Client: Which surface of the target does this antibody Fv cover? The target is a glutathione transferase from Strongyloidea, possibly just one domain of it.

Target sequence: MQDKLFKEVFLPARDKFFGFMTKFLKESKSGYLVGDSLTFADLYLAETSAEFAKDFPSTYDGFPEVKAHAEKIRSIPALKKWIETRPVTKF

Starting design: VH: EVQLVQSGAEVKKPGSSVKVSCKASGGTFSIDVISWVRQAPGQGLEWMGVINILLDTTNYAQKFQGRVTITADESTSTAYMELSSLRSEDTAVYYCARLVFDEEHFAFQTYWGQGTLVTVSS VL: NFMLTQPHSVSESPGKTVTISCTRSSGSSGYHLLQWYQQRPGSAPTTVIYDDSNRPSGVPDRFSGSIDSSSNSASLTISGLKTEDEADYYCQSLKVSRLLMVFGGGTKLTVL

Consultant: It covers a largely hydrophobic patch around Phe40, Leu43 and Tyr44, extending to Glu47, Glu51 and neighboring loops. All structures and outcomes here are computed predictions, not assay measurements. Binder residues carry H: or L: for the heavy or light chain, and target residues have no prefix. Numbering is sequential along each chain.

Client: Would the first candidate, H:F101H, bind better or worse than the starting design?

Consultant: Neither; predicted binding is about the same. H:Phe101 in CDR-H3 rests against Leu38. Histidine keeps that contact and adds a hydrogen bond to the Leu38 backbone, perhaps offsetting its less hydrophobic ring. Only improvements are carried forward, so the starting design stays.

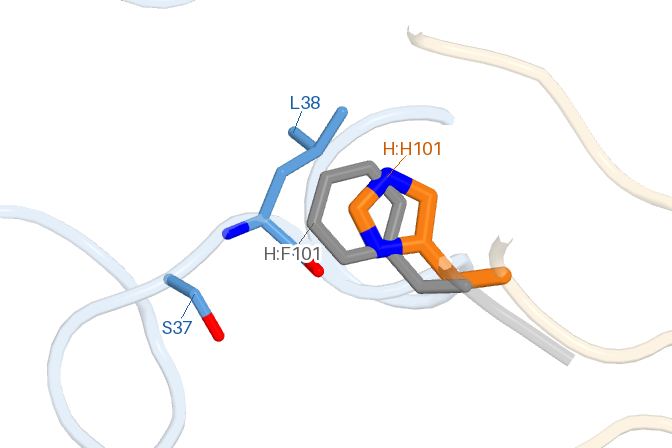
H:F101H beside Ser37 and Leu38, with the old side chain gray, the new one orange and target residues blue. The close-ups each come from a single predicted structure, whose polar contacts are dashed; only those that persist from model to model count as bonds in the text.

Client: Is H:F108M/L:Y31L likely to strengthen binding?

Consultant: No, it is predicted to be neutral. H:Phe108 in CDR-H3 touches Leu38, Thr39, Phe40 and Leu43, while methionine reaches only Phe40. In CDR-L1, leucine keeps the contacts of L:Tyr31 with Glu47, Leu79 and Trp82 but loses Leu43. The binder shifts and H:Phe101 picks up Thr39 and Leu43, which may compensate.

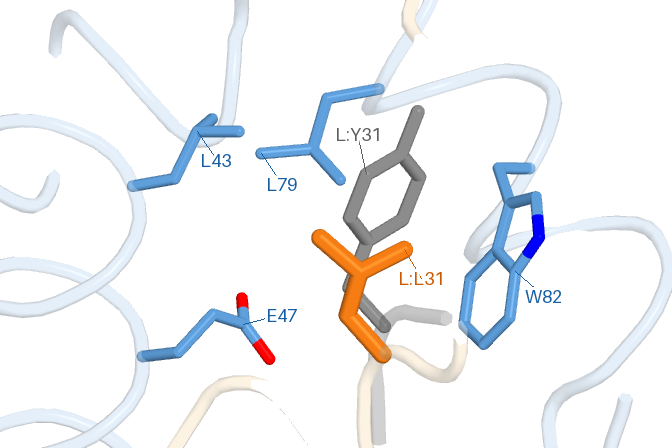
L:Y31L with Leu43, Glu47, Leu79 and Trp82.

Client: Does H:F106L/L:Y31W weaken binding?

Consultant: Yes, in the prediction it does. H:Phe106 in CDR-H3 lies against Leu38 and Ile76, and L:Tyr31 sits among Leu43, Glu47, Leu79 and Trp82. Leucine may underfill its site or tryptophan may crowd its own, but the variant cannot be placed reliably and neither edit can be singled out.

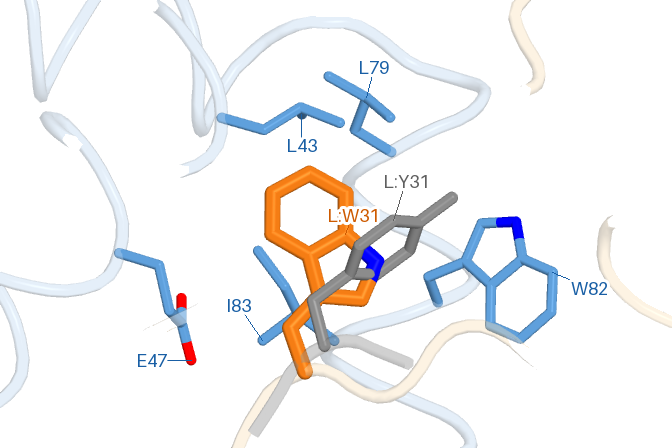
L:Y31W among Leu43, Glu47, Leu79, Trp82 and Ile83.

Client: True or false: relative to the best design so far, L:S26M would favor binding.

Consultant: False; computed binding is unaffected. Neither serine nor methionine makes a lasting target contact from this CDR-L1 position, so the added hydrophobic surface apparently has nothing to lie against.

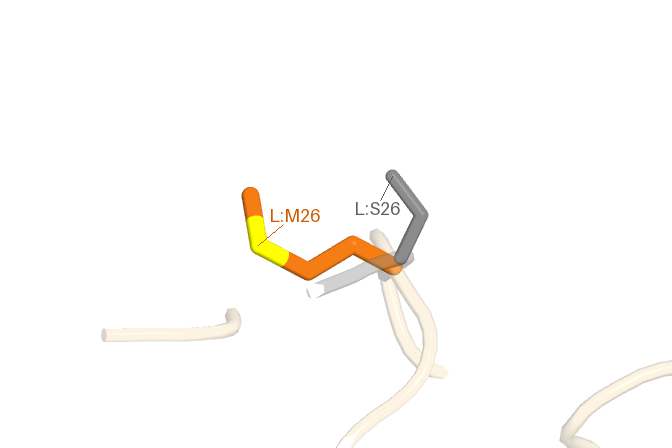
L:S26M, with no target residue near enough to draw.

Client: Would L:G30F bind better or worse?

Consultant: Far worse, by prediction. L:Gly30 in CDR-L1 only grazes Glu47, Glu51 and Trp82, and phenylalanine leaves no dependable bound structure. Glycine fits tight spaces and allows unusual backbone angles, so a large ring may clash or distort the loop.

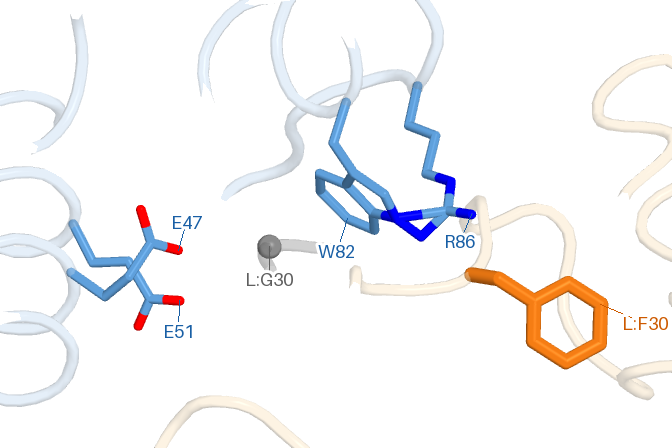
L:G30F overlaid on the earlier pose, near Glu47, Glu51, Trp82 and Arg86.

Client: Is H:E103L likely to strengthen binding?

Consultant: No, it is expected to weaken it greatly. H:Glu103 in CDR-H3 sits near the like-charged Asp36, but also touches and hydrogen-bonds to Ser37. The variant's placement is uncertain. Losing that bond and putting leucine in a polar spot may cost more than relieving the repulsion gains.

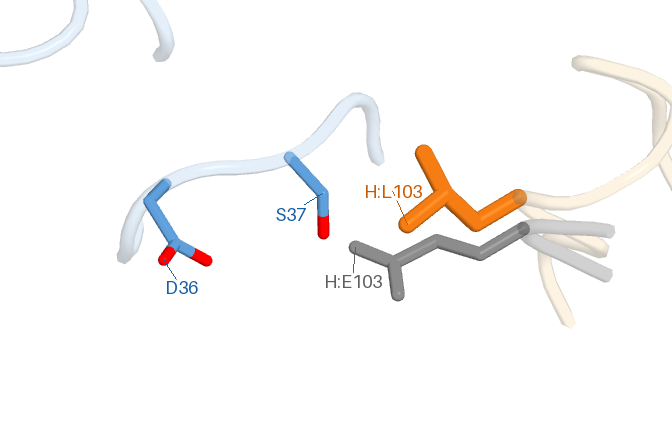
H:E103L overlaid on the earlier pose, beside Asp36 and Ser37.

Client: Does H:L55K/L:L99F weaken binding?

Consultant: Yes, predicted binding falls sharply, and no convincing complex emerges. H:Leu55 in CDR-H2 nestles among Phe17, Met21, Ala41 and Tyr44, while L:Leu99 in CDR-L3 meets Phe40 and Tyr44. Burying lysine's charge could be costly, though the bulkier phenylalanine could also be responsible.

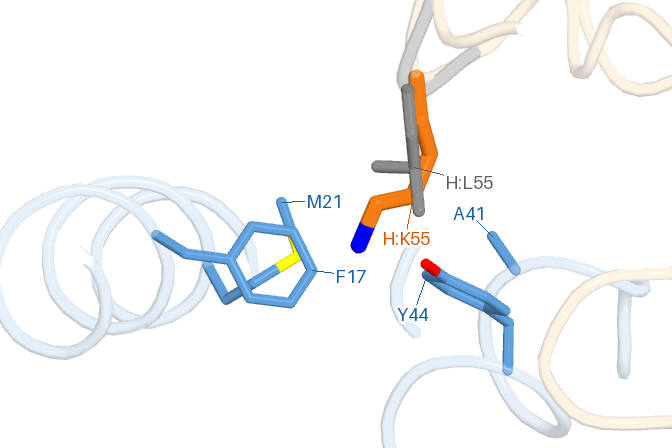
H:L55K overlaid on the earlier pose, among Phe17, Met21, Ala41 and Tyr44.

Client: True or false: L:L94Y would favor binding.

Consultant: False; it is predicted to disfavor binding strongly. L:Leu94 in CDR-L3 presses on Phe40, which both binder chains surround. Tyrosine's contacts cannot be assigned with confidence, but its longer, rigid side chain plausibly has no room there.

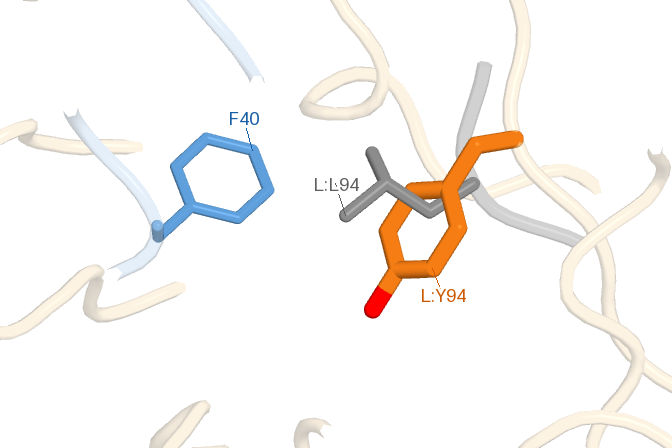
L:L94Y overlaid on the earlier pose, next to Phe40.

Client: Would L:S29V bind better or worse?

Consultant: Far worse, as modelled. L:Ser29 in CDR-L1 lies against Val88 and Thr89, and the valine variant has no trustworthy placement. Branching close to the backbone might disturb the loop, but the contacts do not explain so large a loss.

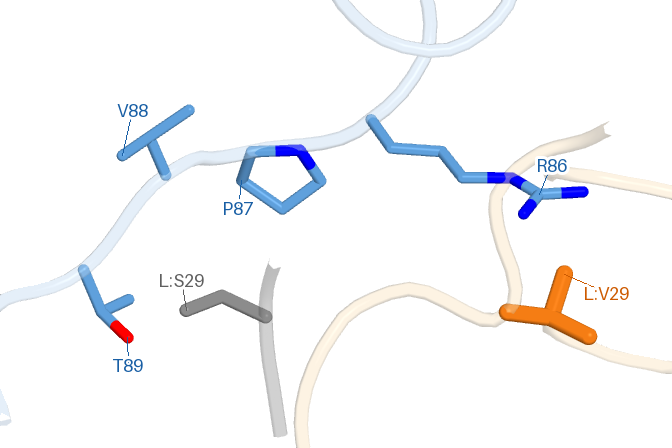
L:S29V overlaid on the earlier pose, near Arg86, Pro87, Val88 and Thr89.

Client: Is H:L55R/L:S29T likely to strengthen binding?

Consultant: No, the prediction is much weaker binding, with no reliable arrangement. Arginine brings charge to the hydrophobic site of H:Leu55, as lysine does, and threonine branches like valine beside Val88 and Thr89. Either or both could account for the loss.

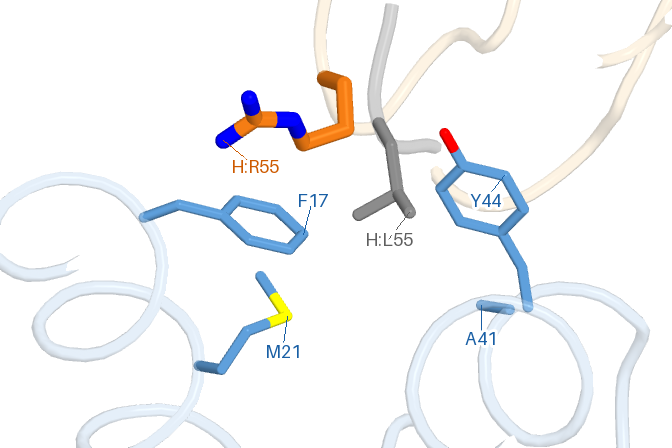
H:L55R with Phe17, Met21, Ala41 and Tyr44.

Client: Does H:L54W weaken binding?

Consultant: No, it strengthens predicted binding. H:Leu54 in CDR-H2 touches only Val34, whereas tryptophan spreads across Met21, Phe24, Leu33, Val34 and Ala41. Its broad ring probably buries hydrophobic surface that leucine cannot reach. L:Tyr31 also gains contact with Ile83. This candidate becomes the best design so far.

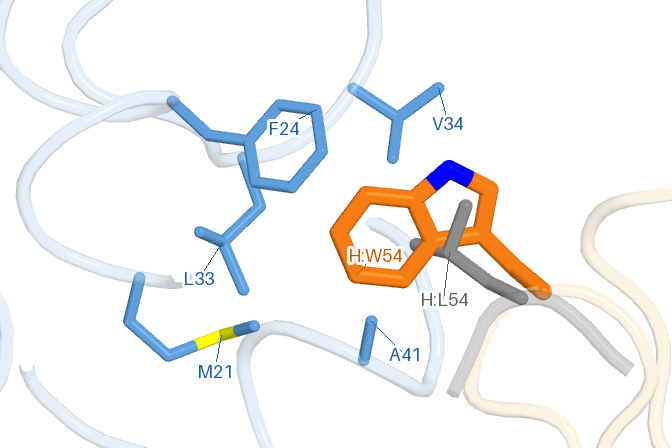
H:L54W with Met21, Phe24, Leu33, Val34 and Ala41.

Client: True or false: added to that design, L:Y31N would favor binding.

Consultant: False; computed binding is far worse. Here L:Tyr31 touches Leu43, Glu47, Leu79, Trp82, Ile83 and Arg86, and its backbone hydrogen-bonds to Glu47. The small, polar asparagine may be unable to replace that packing in this setting, though the variant's structure is too uncertain to tell.

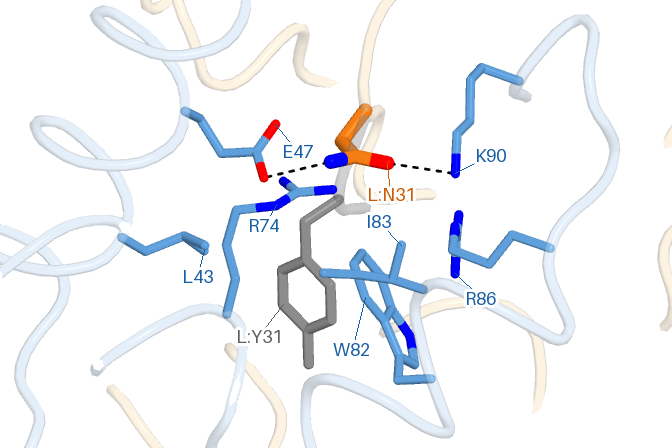
L:Y31N with nearby residues including Leu43, Glu47, Trp82, Ile83 and Arg86.

Client: Would H:T57I bind better or worse than the best design so far?

Consultant: Better, by prediction. H:Thr57 in CDR-H2 only brushes Tyr44, while isoleucine settles against it, probably because a longer nonpolar side chain suits the aromatic ring. Light-chain contacts with Thr85 and Arg86 are lost, but the edit is carried forward with H:L54W.

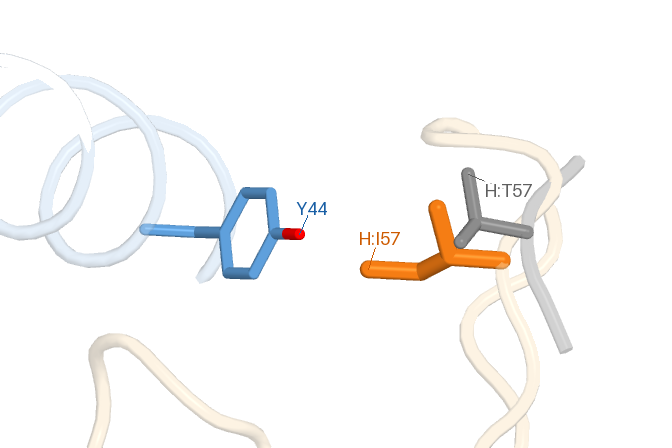
H:T57I beside Tyr44.

Client: On this new background, is L:Y31N likely to strengthen binding?

Consultant: No, this time it is predicted to be neutral. Tyrosine now contacts Leu43, Glu47, Arg74 and Leu79. Asparagine touches Glu47 and Ile83 and hydrogen-bonds to the Leu79 backbone, which may be a fair exchange. An edit's cost evidently depends on its background, though the contacts do not fully explain why. Tyrosine stays.

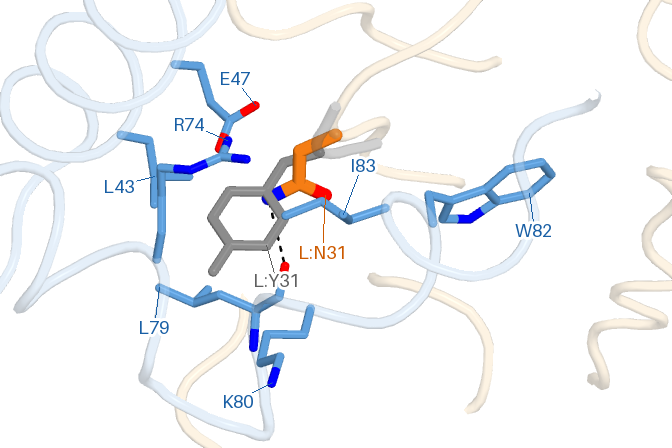
L:Y31N with nearby residues including Glu47, Arg74, Leu79 and Ile83.

Client: Does L:Y31R/L:L99M weaken binding?

Consultant: No, modelled binding strengthens, and both edits are kept. Arginine gives up Arg74 but retains Leu43, Glu47 and Leu79, adding Ile83, a salt bridge to Glu47 and a hydrogen bond to the Leu79 backbone. Next door, L:His32 gains a backbone hydrogen bond with Trp82. L:Met99 touches Phe40 and Tyr44, as leucine does. Arginine's long stem and charged tip seem to suit this partly hydrophobic, partly acidic site, but neither edit appears alone, so the credit belongs to the pair.

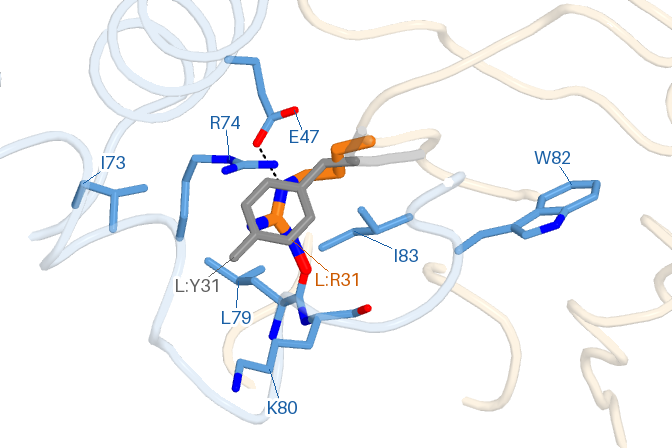
L:Y31R with nearby residues including Glu47, Leu79, Trp82 and Ile83.

Client: True or false: relative to the best design so far, L:L33F would favor binding.

Consultant: False; it is expected to disfavor binding. L:Leu33 in CDR-L1 fits against Phe40 and Leu43, while phenylalanine merely skims Leu43. H:Leu99 also loses Phe40, and H:Phe108 loses Leu38 and Thr39, suggesting that the ring disrupts neighboring packing.

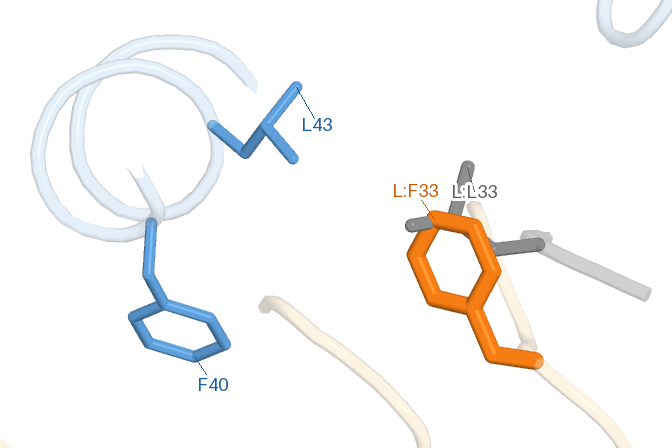
L:L33F beside Phe40 and Leu43.

Client: Would L:G30K bind better or worse?

Consultant: Worse, in the prediction. Glycine lightly touches Glu47 and the stretch from Trp82 to Thr85, while lysine only grazes Thr85. The binder shifts, gaining contacts that include a salt bridge from L:Asp51 to Lys81, but H:Glu103 loses its bond to Ser37 and H:Phe108 loses Leu38. As with phenylalanine, a large side chain seems hard to accommodate here.

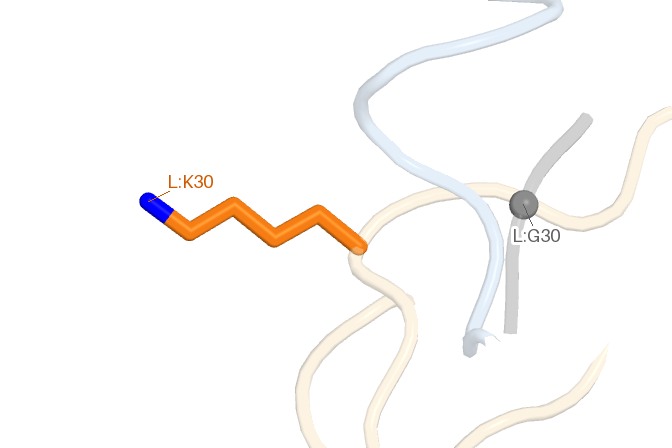
L:G30K with the earlier binder overlaid on the new pose and no target residue near enough to draw.

Client: Which design is best overall?

Consultant: The one carrying H:L54W/H:T57I/L:Y31R/L:L99M. Its predicted binding is far better than the starting design's, with moderate confidence in the modelled interface.

Final design: VH: EVQLVQSGAEVKKPGSSVKVSCKASGGTFSIDVISWVRQAPGQGLEWMGVINIWLDITNYAQKFQGRVTITADESTSTAYMELSSLRSEDTAVYYCARLVFDEEHFAFQTYWGQGTLVTVSS VL: NFMLTQPHSVSESPGKTVTISCTRSSGSSGRHLLQWYQQRPGSAPTTVIYDDSNRPSGVPDRFSGSIDSSSNSASLTISGLKTEDEADYYCQSLKVSRMLMVFGGGTKLTVL

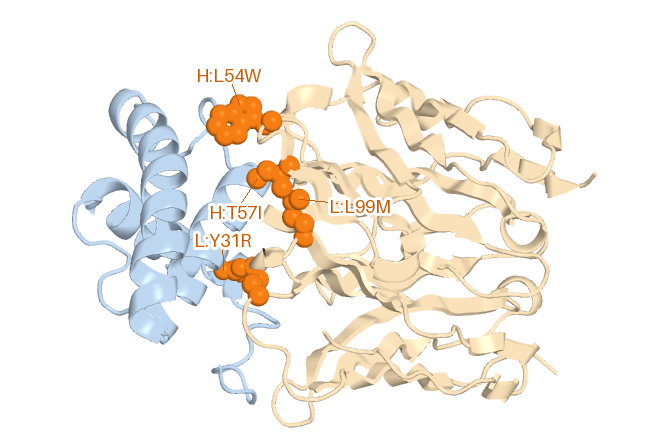
The whole final complex, with the target pale blue, the binder pale orange and side chains that differ from the start as orange spheres.

Client: What does this target want from a binder?

Consultant: The predictions favor a close hydrophobic fit around Phe40 and Leu43, supplied by H:Val33, H:Leu99, H:Phe108, L:Leu33, L:Leu94 and L:Val96, with H:Phe101 and H:Phe106 covering Leu38. In CDR-H2 they favor broad nonpolar coverage: a large aromatic at H:Trp54, and aliphatic H:Leu55 and H:Ile57 against Tyr44. They also favor the long, positive L:Arg31 near Glu47 together with the flexible, nonpolar L:Met99. Polar partners complete the interface, with H:Glu103 bonding to Ser37, and L:Lys95 and L:Ser97 to Glu51.

They argue against aromatic replacements for L:Leu33 or L:Leu94, large side chains at L:Gly30, valine at L:Ser29 and leucine at H:Glu103. Positive charge at H:Leu55 also looks best avoided, although that evidence comes only from paired edits.